Engineer: The target here is the DUF7700 domain-containing protein from Actinomycetes, and the binder is a 63-residue minibinder. The site poses a mixed chemical problem: greasy and aromatic surface lies next to histidines, an arginine and several acids. A binder has to bury nonpolar side chains there without leaving charges badly matched. These are the sequences.

Target: MTHANAGASADTADVEFEIAYRFPAGVVTLVVIHREFTEASMLKYEGQPGVAEILDKIRNDGYYDRGVSVYVNETESGNDYLRFDCFEREPHYHYHHLHELKAAGVEITMDYQHIAGHADSVVMNGFWHQIPFDAAANGDIRDWVIDKLGTRICVMLREAGATTLADRVDQKKVGRALLELTPYLYAAPRQD

Starting binder: MSEKQKRLILIIYKVQSGKTDLTPEEFEEFIKEALEYSKNNPDFPFDEDMAFGLRLDFLHFQR

Predicted starting complex, target first:
Amino acid sequence: MTHANAGASADTADVEFEIAYRFPAGVVTLVVIHREFTEASMLKYEGQPGVAEILDKIRNDGYYDRGVSVYVNETESGNDYLRFDCFEREPHYHYHHLHELKAAGVEITMDYQHIAGHADSVVMNGFWHQIPFDAAANGDIRDWVIDKLGTRICVMLREAGATTLADRVDQKKVGRALLELTPYLYAAPRQD
Amino acid sequence: MSEKQKRLILIIYKVQSGKTDLTPEEFEEFIKEALEYSKNNPDFPFDEDMAFGLRLDFLHFQR
Repeated sequence: MTHANAGASADTADVEFEIAYRFPAGVVTLVVIHREFTEASMLKYEGQPGVAEILDKIRNDGYYDRGVSVYVNETESGNDYLRFDCFEREPHYHYHHLHELKAAGVEITMDYQHIAGHADSVVMNGFWHQIPFDAAANGDIRDWVIDKLGTRICVMLREAGATTLADRVDQKKVGRALLELTPYLYAAPRQD
Repeated sequence: MSEKQKRLILIIYKVQSGKTDLTPEEFEEFIKEALEYSKNNPDFPFDEDMAFGLRLDFLHFQR
């Protein structure tokens, strides 16, 4: 039986794009940010290096993407170990392998299509690559994220190299934070 | 892996996590360096699609 929370929250919060909504869960904090990569949202950076390239791509395609990101931060340091980009066009997620990087021997597997791409794979690396989300196999990525964090956050943190942090996670606090963030996760942000 | 590759990877992580102190000019120089390095280093397959995504992350954390 999957978690019942997918049908338990019909109400949504009043959210804005690019605002971080933080849900403390003890040693980790869950962060929800609605992102929009459109011409209008990028024009406020016009003139900055790299933005012309962004705008050209957006203009050629009409709009680029939008959706909600969920981050799993270590509360004390603010380090980001897991990021789920629940985007309309290209849903995907990242593991940030900090301990592998600091150990100066991070073995990075560059062929995600050859590996199943699920969060349980030991060979996945996502600290600078996107792991594509297979909606046909897994359904709505937002539902999947709630389920995965509600049941497997410690396993995912260990796969990201955060074993000490994973040992300190209180799963009940994570579950409570997931209930609190649900109206923010499924919200449609106000447009300006 | 070389010390240069480790430095490039650390910079990518700092940008993705909002911990970079690079200016926009320094960040675009980093993008050029990473793309050039990848041409001769198949263990570091940084391409234009990754550069685009990293640019979005960089702007995201500047707001």

Analyst: Everything discussed here, structures and outcomes alike, is computed; nothing has been measured. In the starting model, the binder's helix 1 and the loop before helix 3 lie near the target's Phe127 and Trp128. Helix 2 sits by Pro49 and Gly50, and helix 3 runs past Ile54, Arg35 and Arg83.

Engineer: Start near the end of helix 3, with histidine 60 to leucine. How does that variant fare?

Analyst: It is predicted to be harmless, level with the parent, so the parent stays. His60 hydrogen-bonds to the target's Glu18 and packs on Ile33 and Arg35; Leu60 keeps only the packing on Arg35. Leucine cannot replace the polar contact, but the model shows little net cost, which suggests that this contact contributes modestly.

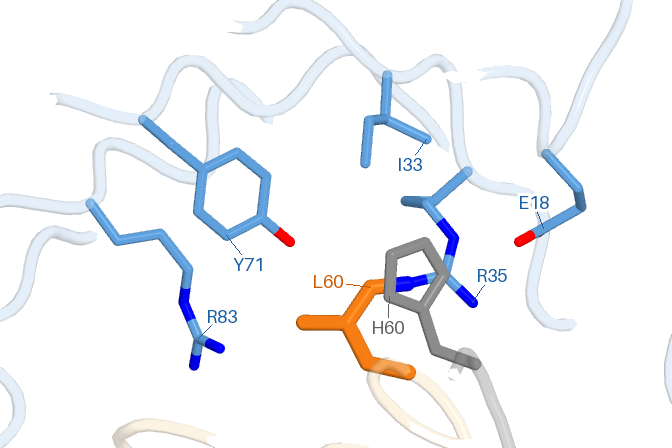
Close-up of histidine 60 to leucine, with the old side chain in gray, the new one in orange and target residues including Glu18, Ile33 and Arg35 in blue. The close-ups each come from a single predicted structure, whose polar contacts are dashed; the text follows the consensus of the predictions, so the two can differ.

Engineer: Next, leucine 56 to alanine, also in helix 3.

Analyst: The modelled interaction gets weaker, and the parent is kept. Leu56 packs on the target's Phe37 and Ile54. The model doesn't place Ala56 reliably, so its contacts can't be read. The likely reason is size: alanine has much less nonpolar surface to bury.

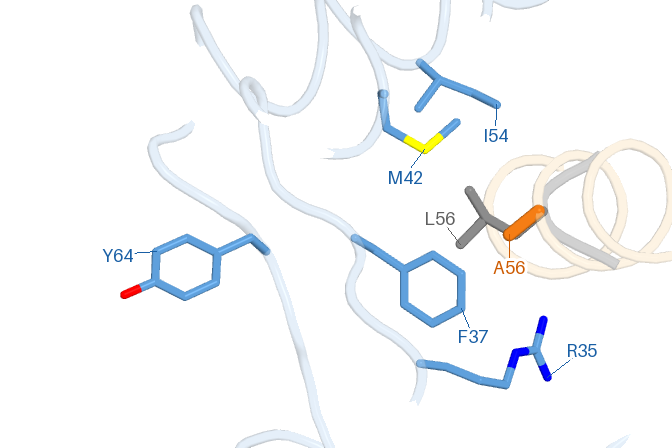
Close-up of leucine 56 to alanine, with target residues including Phe37, Met42 and Ile54.

Engineer: And phenylalanine 61 to tyrosine, at the tail of the same helix?

Analyst: Predicted affinity increases, so this variant becomes the parent. Phe61 makes only slight contact with the target's Tyr71, whereas Tyr61 hydrogen-bonds to Arg83. The ring stays and a hydroxyl is added, which probably suits a polar, charged neighbor. Elsewhere, Gln16 gains contact with His129, while His60 loses its hydrogen bond to Glu18.

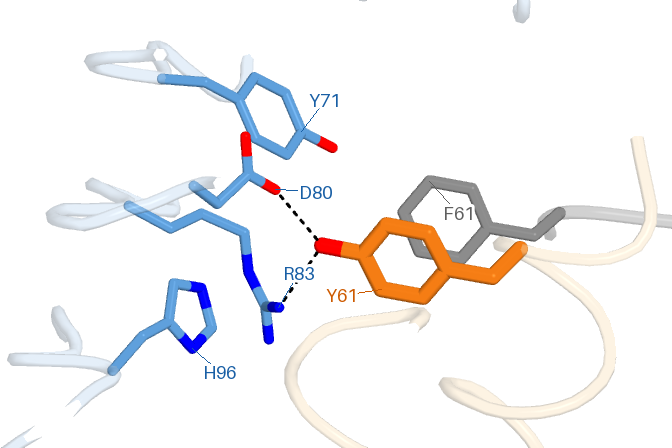
Close-up of phenylalanine 61 to tyrosine, with target residues Tyr71, Asp80, Arg83 and His96.

Engineer: With Tyr61 in the parent, consider arginine 55 to tyrosine, in the middle of helix 3.

Analyst: It comes out far behind in the prediction, and the parent is unchanged. Arg55 packs on the target's Gly50, Glu53 and Ile54. Tyr55 has no dependable modelled position, so there are no new contacts to compare. One plausible reason is the loss of a positive charge beside Glu53.

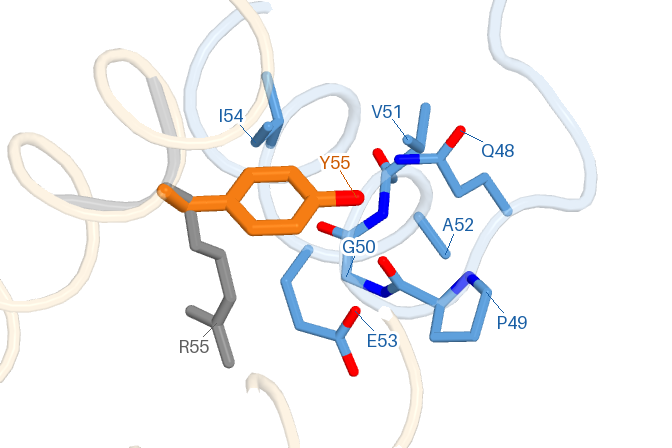
Close-up of arginine 55 to tyrosine, the variant laid onto the earlier design's pose, with target residues including Gly50, Glu53 and Ile54.

Engineer: Moving to helix 1: glutamine 16 to aspartate.

Analyst: This change is predicted to be helpful, and it is carried forward. Gln16 packs on the target's Trp128 and His129 and hydrogen-bonds to His129. Asp16 gives those up and hydrogen-bonds to His94 instead. The residue's backbone hydrogen bond to Arg83 is present in both. An acid near Arg83 and the histidines is probably a better electrostatic match than a neutral amide.

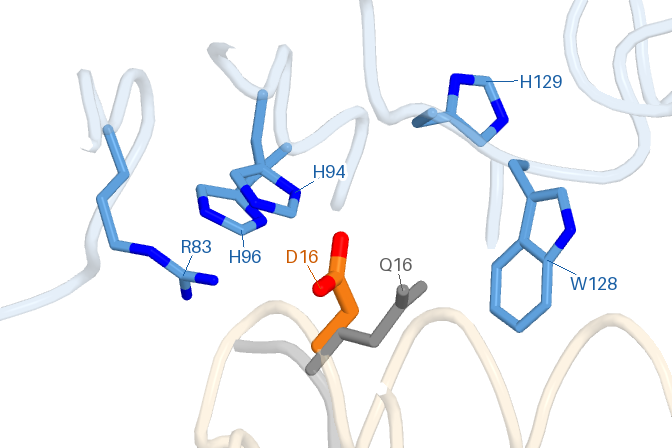
Close-up of glutamine 16 to aspartate, with target residues Arg83, His94, His96, Trp128 and His129.

Engineer: On that parent, take two changes together: isoleucine 12 to phenylalanine in helix 1, and arginine 55 to tyrosine in helix 3.

Analyst: The pair is predicted to be harmful by a large margin, and the parent stays. Ile12 packs on the target's Phe127, and Arg55 on Gly50, Glu53 and Ile54. Neither new side chain is placed with confidence. Arginine 55 to tyrosine also did badly alone in the previous parent, so it may account for much of the drop; what Phe12 does remains unknown.

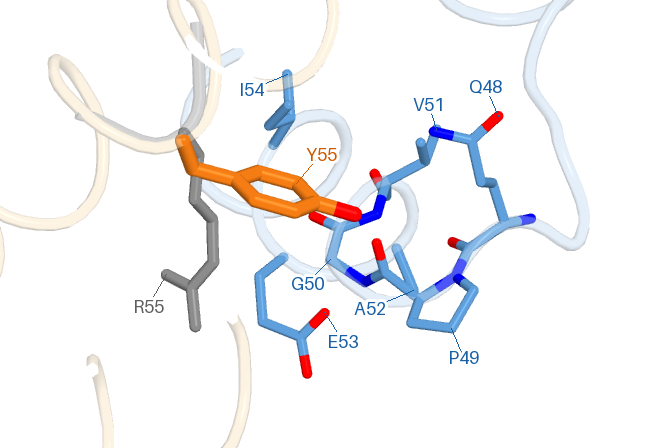
Close-up of arginine 55 to tyrosine from the double variant, laid onto the earlier design's pose, with target residues including Gly50, Glu53 and Ile54.

Engineer: Serine 17 to asparagine, one position along from Asp16?

Analyst: Predicted affinity decreases, so the parent holds. Ser17 packs on the target's His96; Asn17 does too, and adds a hydrogen bond to it. Those local contacts don't explain the result. Farther away, His60 loses its packing on Tyr71 and Arg63 its salt bridge with Glu18, although Asp57 gains one with Arg35.

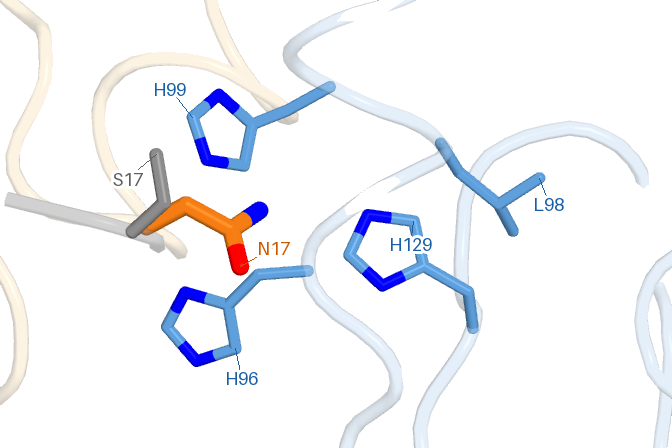
Close-up of serine 17 to asparagine, with target residues His96, Leu98, His99 and His129.

Engineer: At the start of helix 3, try aspartate 49 to glutamate.

Analyst: There is no real difference in the prediction, and the parent is retained. Both acids form a salt bridge with the target's Lys57, and both sit near the like charge of Asp61. Keeping the negative charge probably matters more here than one extra carbon.

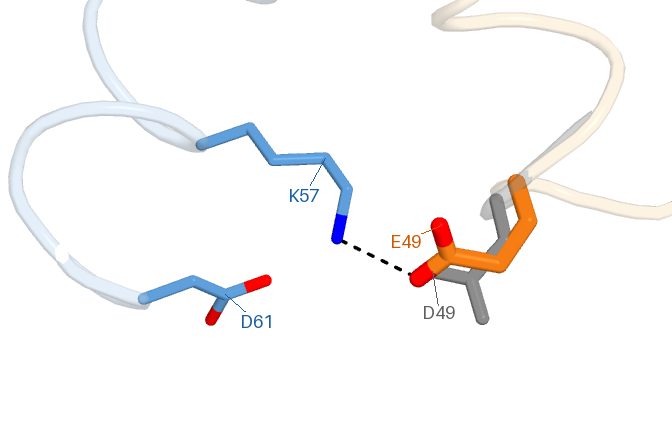
Close-up of aspartate 49 to glutamate, with target residues Lys57 and Asp61.

Engineer: Leucine 59 to phenylalanine, farther along helix 3.

Analyst: The modelled interaction gets much weaker, and the parent remains. Leu59 packs on the target's Tyr45 and Ile54. Phe59 touches Met42, Tyr45 and Val51, so it isn't short of contacts. The larger ring may simply fit poorly in the space leucine fills; contacts alone don't prove it.

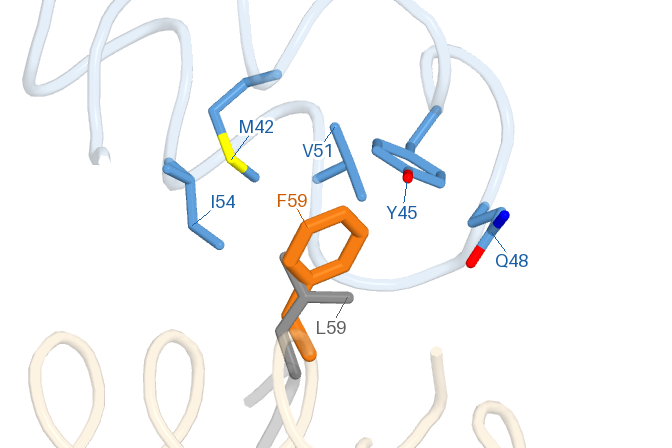
Close-up of leucine 59 to phenylalanine, with target residues Met42, Tyr45, Gln48, Val51 and Ile54.

Engineer: Back in helix 1, isoleucine 12 to glutamine, this time with nothing else altered.

Analyst: It comes out behind in the prediction, and the parent stays. Ile12 packs on the target's Phe127, while Gln12 packs on both Phe127 and Trp128. More contact doesn't help here, perhaps because a polar amide is a poor partner for aromatic surface.

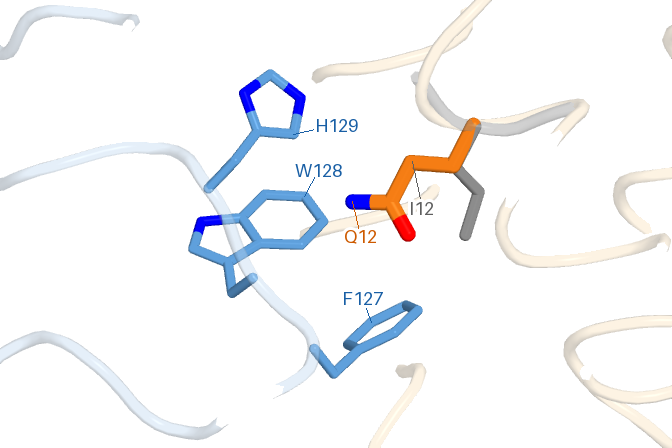
Close-up of isoleucine 12 to glutamine, with target residues Phe127, Trp128 and His129.

Engineer: Another pair: glutamate 28 to aspartate in helix 2, with phenylalanine 52 to leucine in helix 3.

Analyst: Together they are predicted to be harmful, so neither is kept. Glu28 packs on the target's Pro49 and Gly50, and Asp28 reaches only Pro49. Phe52 packs on Ile54, Lys57, Ile58 and Tyr63, and Leu52 keeps just the first two. Both new side chains are smaller, which may explain the lost contact, but the pair can't show which change costs more. Pro24 and Glu25 also lose their packing on Pro49.

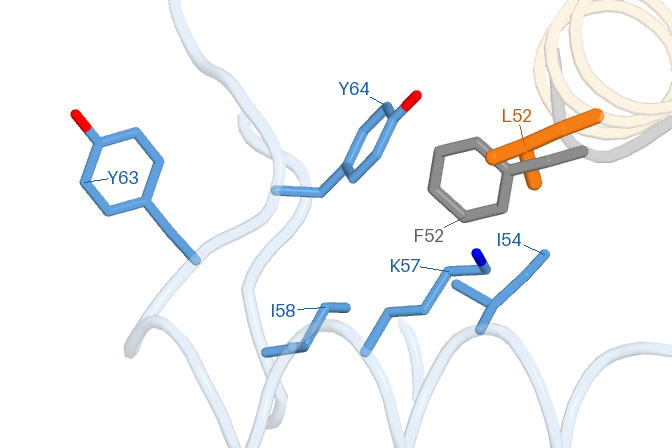
Close-up of phenylalanine 52 to leucine from the double variant, with target residues Ile54, Lys57, Ile58, Tyr63 and Tyr64.

Engineer: What about leucine 59 to tyrosine?

Analyst: Predicted affinity falls sharply, and the parent is unchanged. Leu59 packs on the target's Tyr45 and Ile54. Tyr59 packs on those plus Gln48 and Val51, and its side chain hydrogen-bonds to the backbone of Pro49. Yet the whole binder shifts in the model. As with phenylalanine, excess bulk is the likely trouble, and the added hydrogen bond doesn't make up for it.

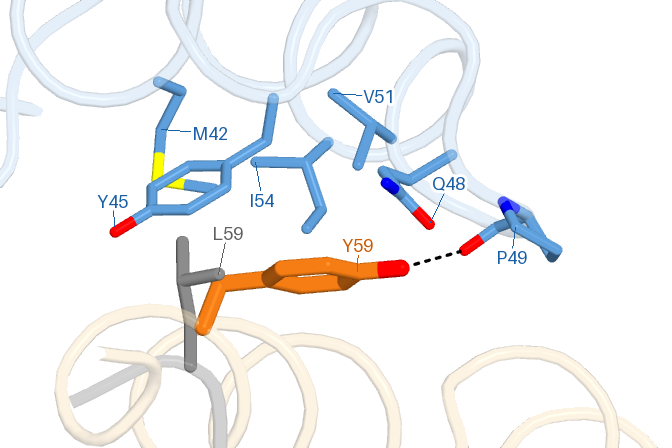
Close-up of leucine 59 to tyrosine, with target residues including Tyr45, Gln48, Pro49 and Ile54.

Engineer: Now isoleucine 9 to lysine in helix 1, together with tyrosine 61 to glutamate in helix 3.

Analyst: This variant is predicted to be harmful, and the parent is kept. Ile9 has no steady contact with the target, while Lys9 packs on Phe127. Tyr61 packs on Tyr71 and hydrogen-bonds to Asp80 and Arg83; Glu61 retains only a faint touch on Tyr71. A negative charge near Asp80 is a plausible problem, but the two changes aren't separated.

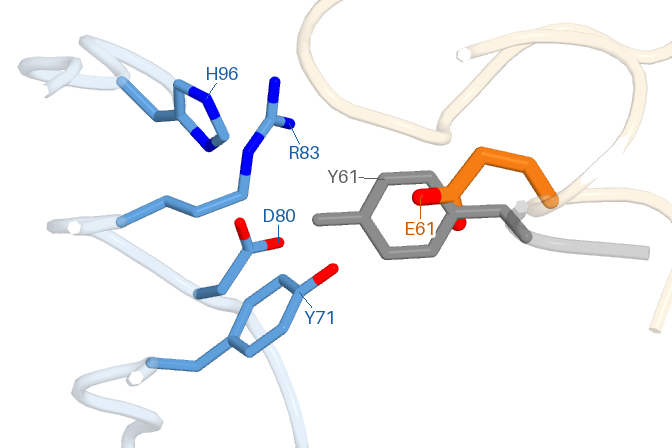
Close-up of tyrosine 61 to glutamate from the double variant, with target residues Tyr71, Asp80, Arg83 and His96.

Engineer: Two neighbors in helix 3 change at once: phenylalanine 52 to isoleucine and glycine 53 to tryptophan.

Analyst: The modelled interaction gets much stronger, and the pair becomes part of the parent. Phe52 packs on the target's Ile54, Lys57, Ile58 and Tyr63; Ile52 packs on Glu53, Ile54, Lys57 and Tyr64. Gly53 has no steady contact, whereas Trp53 packs on Phe37, Tyr64, Asp65, Phe87, Glu90 and His92 and hydrogen-bonds to Glu90. The large aromatic surface added at 53 probably helps, though the two changes were never tested apart.

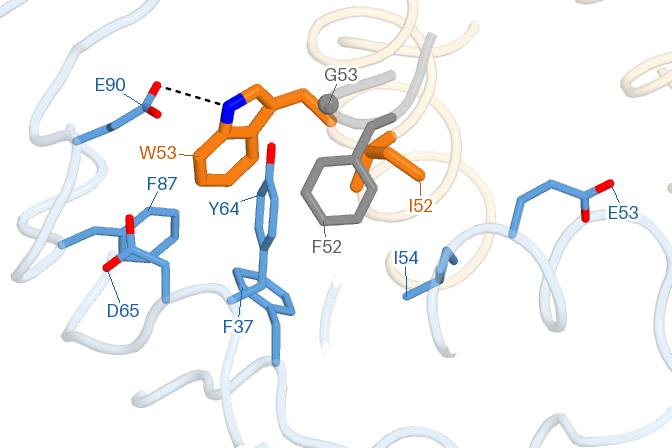
Close-up of phenylalanine 52 to isoleucine and glycine 53 to tryptophan, with target residues including Phe37, Tyr64, Phe87 and Glu90.

Engineer: In this new setting, revisit leucine 59 to phenylalanine.

Analyst: It falls far behind in the prediction, so Leu59 stays in the parent. Leu59 now packs on the target's Tyr45 and Val51. Phe59 adds Met42, Gln48 and Ile54, but Trp53 loses its packing on Phe37 and Pro45 loses Asn125. The wider ring again seems too large, this time disturbing neighbors.

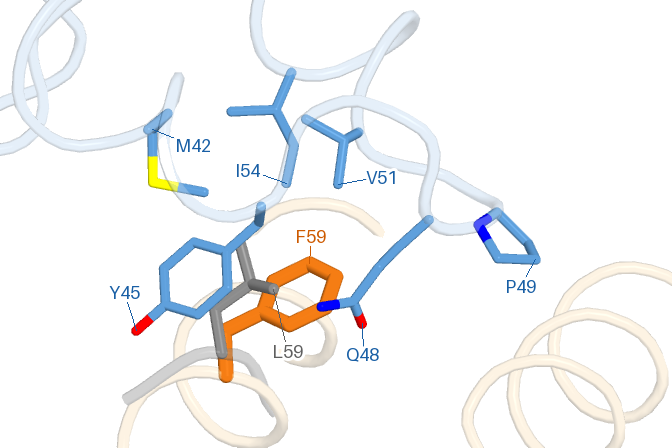
Close-up of leucine 59 to phenylalanine in the later parent, with target residues including Met42, Tyr45, Val51 and Ile54.

Engineer: And glutamate 28 to glutamine in helix 2?

Analyst: Predicted affinity decreases, and the parent stands. Glu28 packs on the target's Pro49 and Gly50 despite lying near the like charge of Glu53. Gln28 removes that clash of charges but packs only on Pro49, and Pro24 and Glu25 lose their packing there. The looser hold on this loop may outweigh the electrostatic relief.

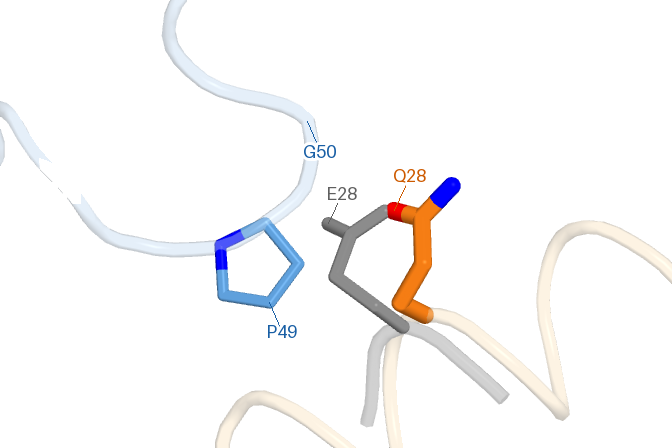
Close-up of glutamate 28 to glutamine, with target residues Pro49 and Gly50.

Engineer: One more pair: lysine 19 to tyrosine in the loop after helix 1, and leucine 59 to tyrosine in helix 3.

Analyst: The pair is predicted to be strongly harmful, and the parent is not replaced. Lys19 hydrogen-bonds to the target's Asn79; Tyr19 packs on His99 and Lys102 instead. Leu59 packs on Tyr45 and Val51, while Tyr59 adds contact with Gln48 and a hydrogen bond to the backbone of Pro49. The binder shifts again. Tyrosine at 59 failed alone in an earlier parent, so its bulk is a likely contributor; the effect of Tyr19 can't be isolated.

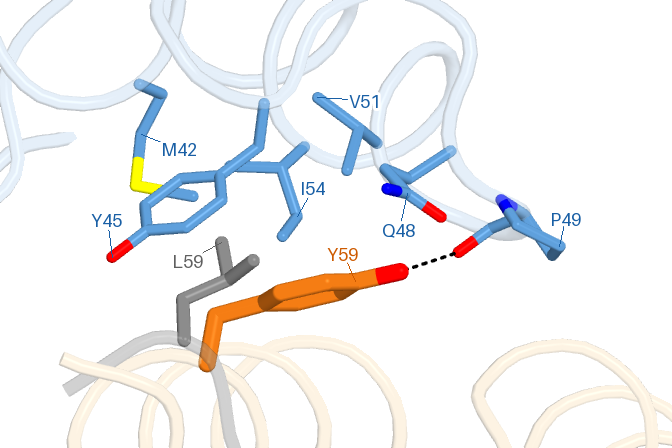
Close-up of leucine 59 to tyrosine from the double variant, with target residues including Tyr45, Gln48, Pro49 and Val51.

Engineer: Which design finishes as the overall best?

Analyst: The one carrying aspartate 16, isoleucine 52, tryptophan 53 and tyrosine 61. It is predicted to bind far better than the starting design.

Final binder: MSEKQKRLILIIYKVDSGKTDLTPEEFEEFIKEALEYSKNNPDFPFDEDMAIWLRLDFLHYQR

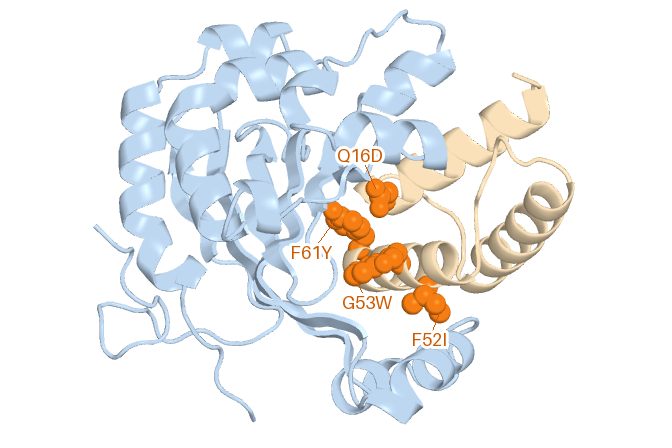
The whole final complex, with the target in pale blue, the binder in pale orange and the side chains that differ from the start as orange spheres.

Engineer: So what does this target want from a binder?

Analyst: The predictions favor a helix 3 that carries nonpolar surface of the right size. Leucine suits 56, where alanine is too small, and 59, where phenylalanine and tyrosine both fail despite making more contacts. Tryptophan at 53 beside isoleucine at 52 is favored as a pair, spanning Ile54, Tyr64 and Phe87. Arginine belongs at 55, near Glu53, and an acid of either length serves at 49, facing Lys57.

Around Arg83, the predictions favor aspartate at 16 and tyrosine at 61; glutamate at 61 looks doubtful, though it was tried only alongside another change. In helix 1, isoleucine at 12 is preferred to glutamine against Phe127, and serine at 17 to asparagine, for reasons the contacts leave open. In helix 2, glutamate at 28 is worth keeping against Pro49 and Gly50. Position 60 tolerates leucine. The main things to avoid are extra bulk at 59, lost charge at 55, and judging a change by its number of contacts alone.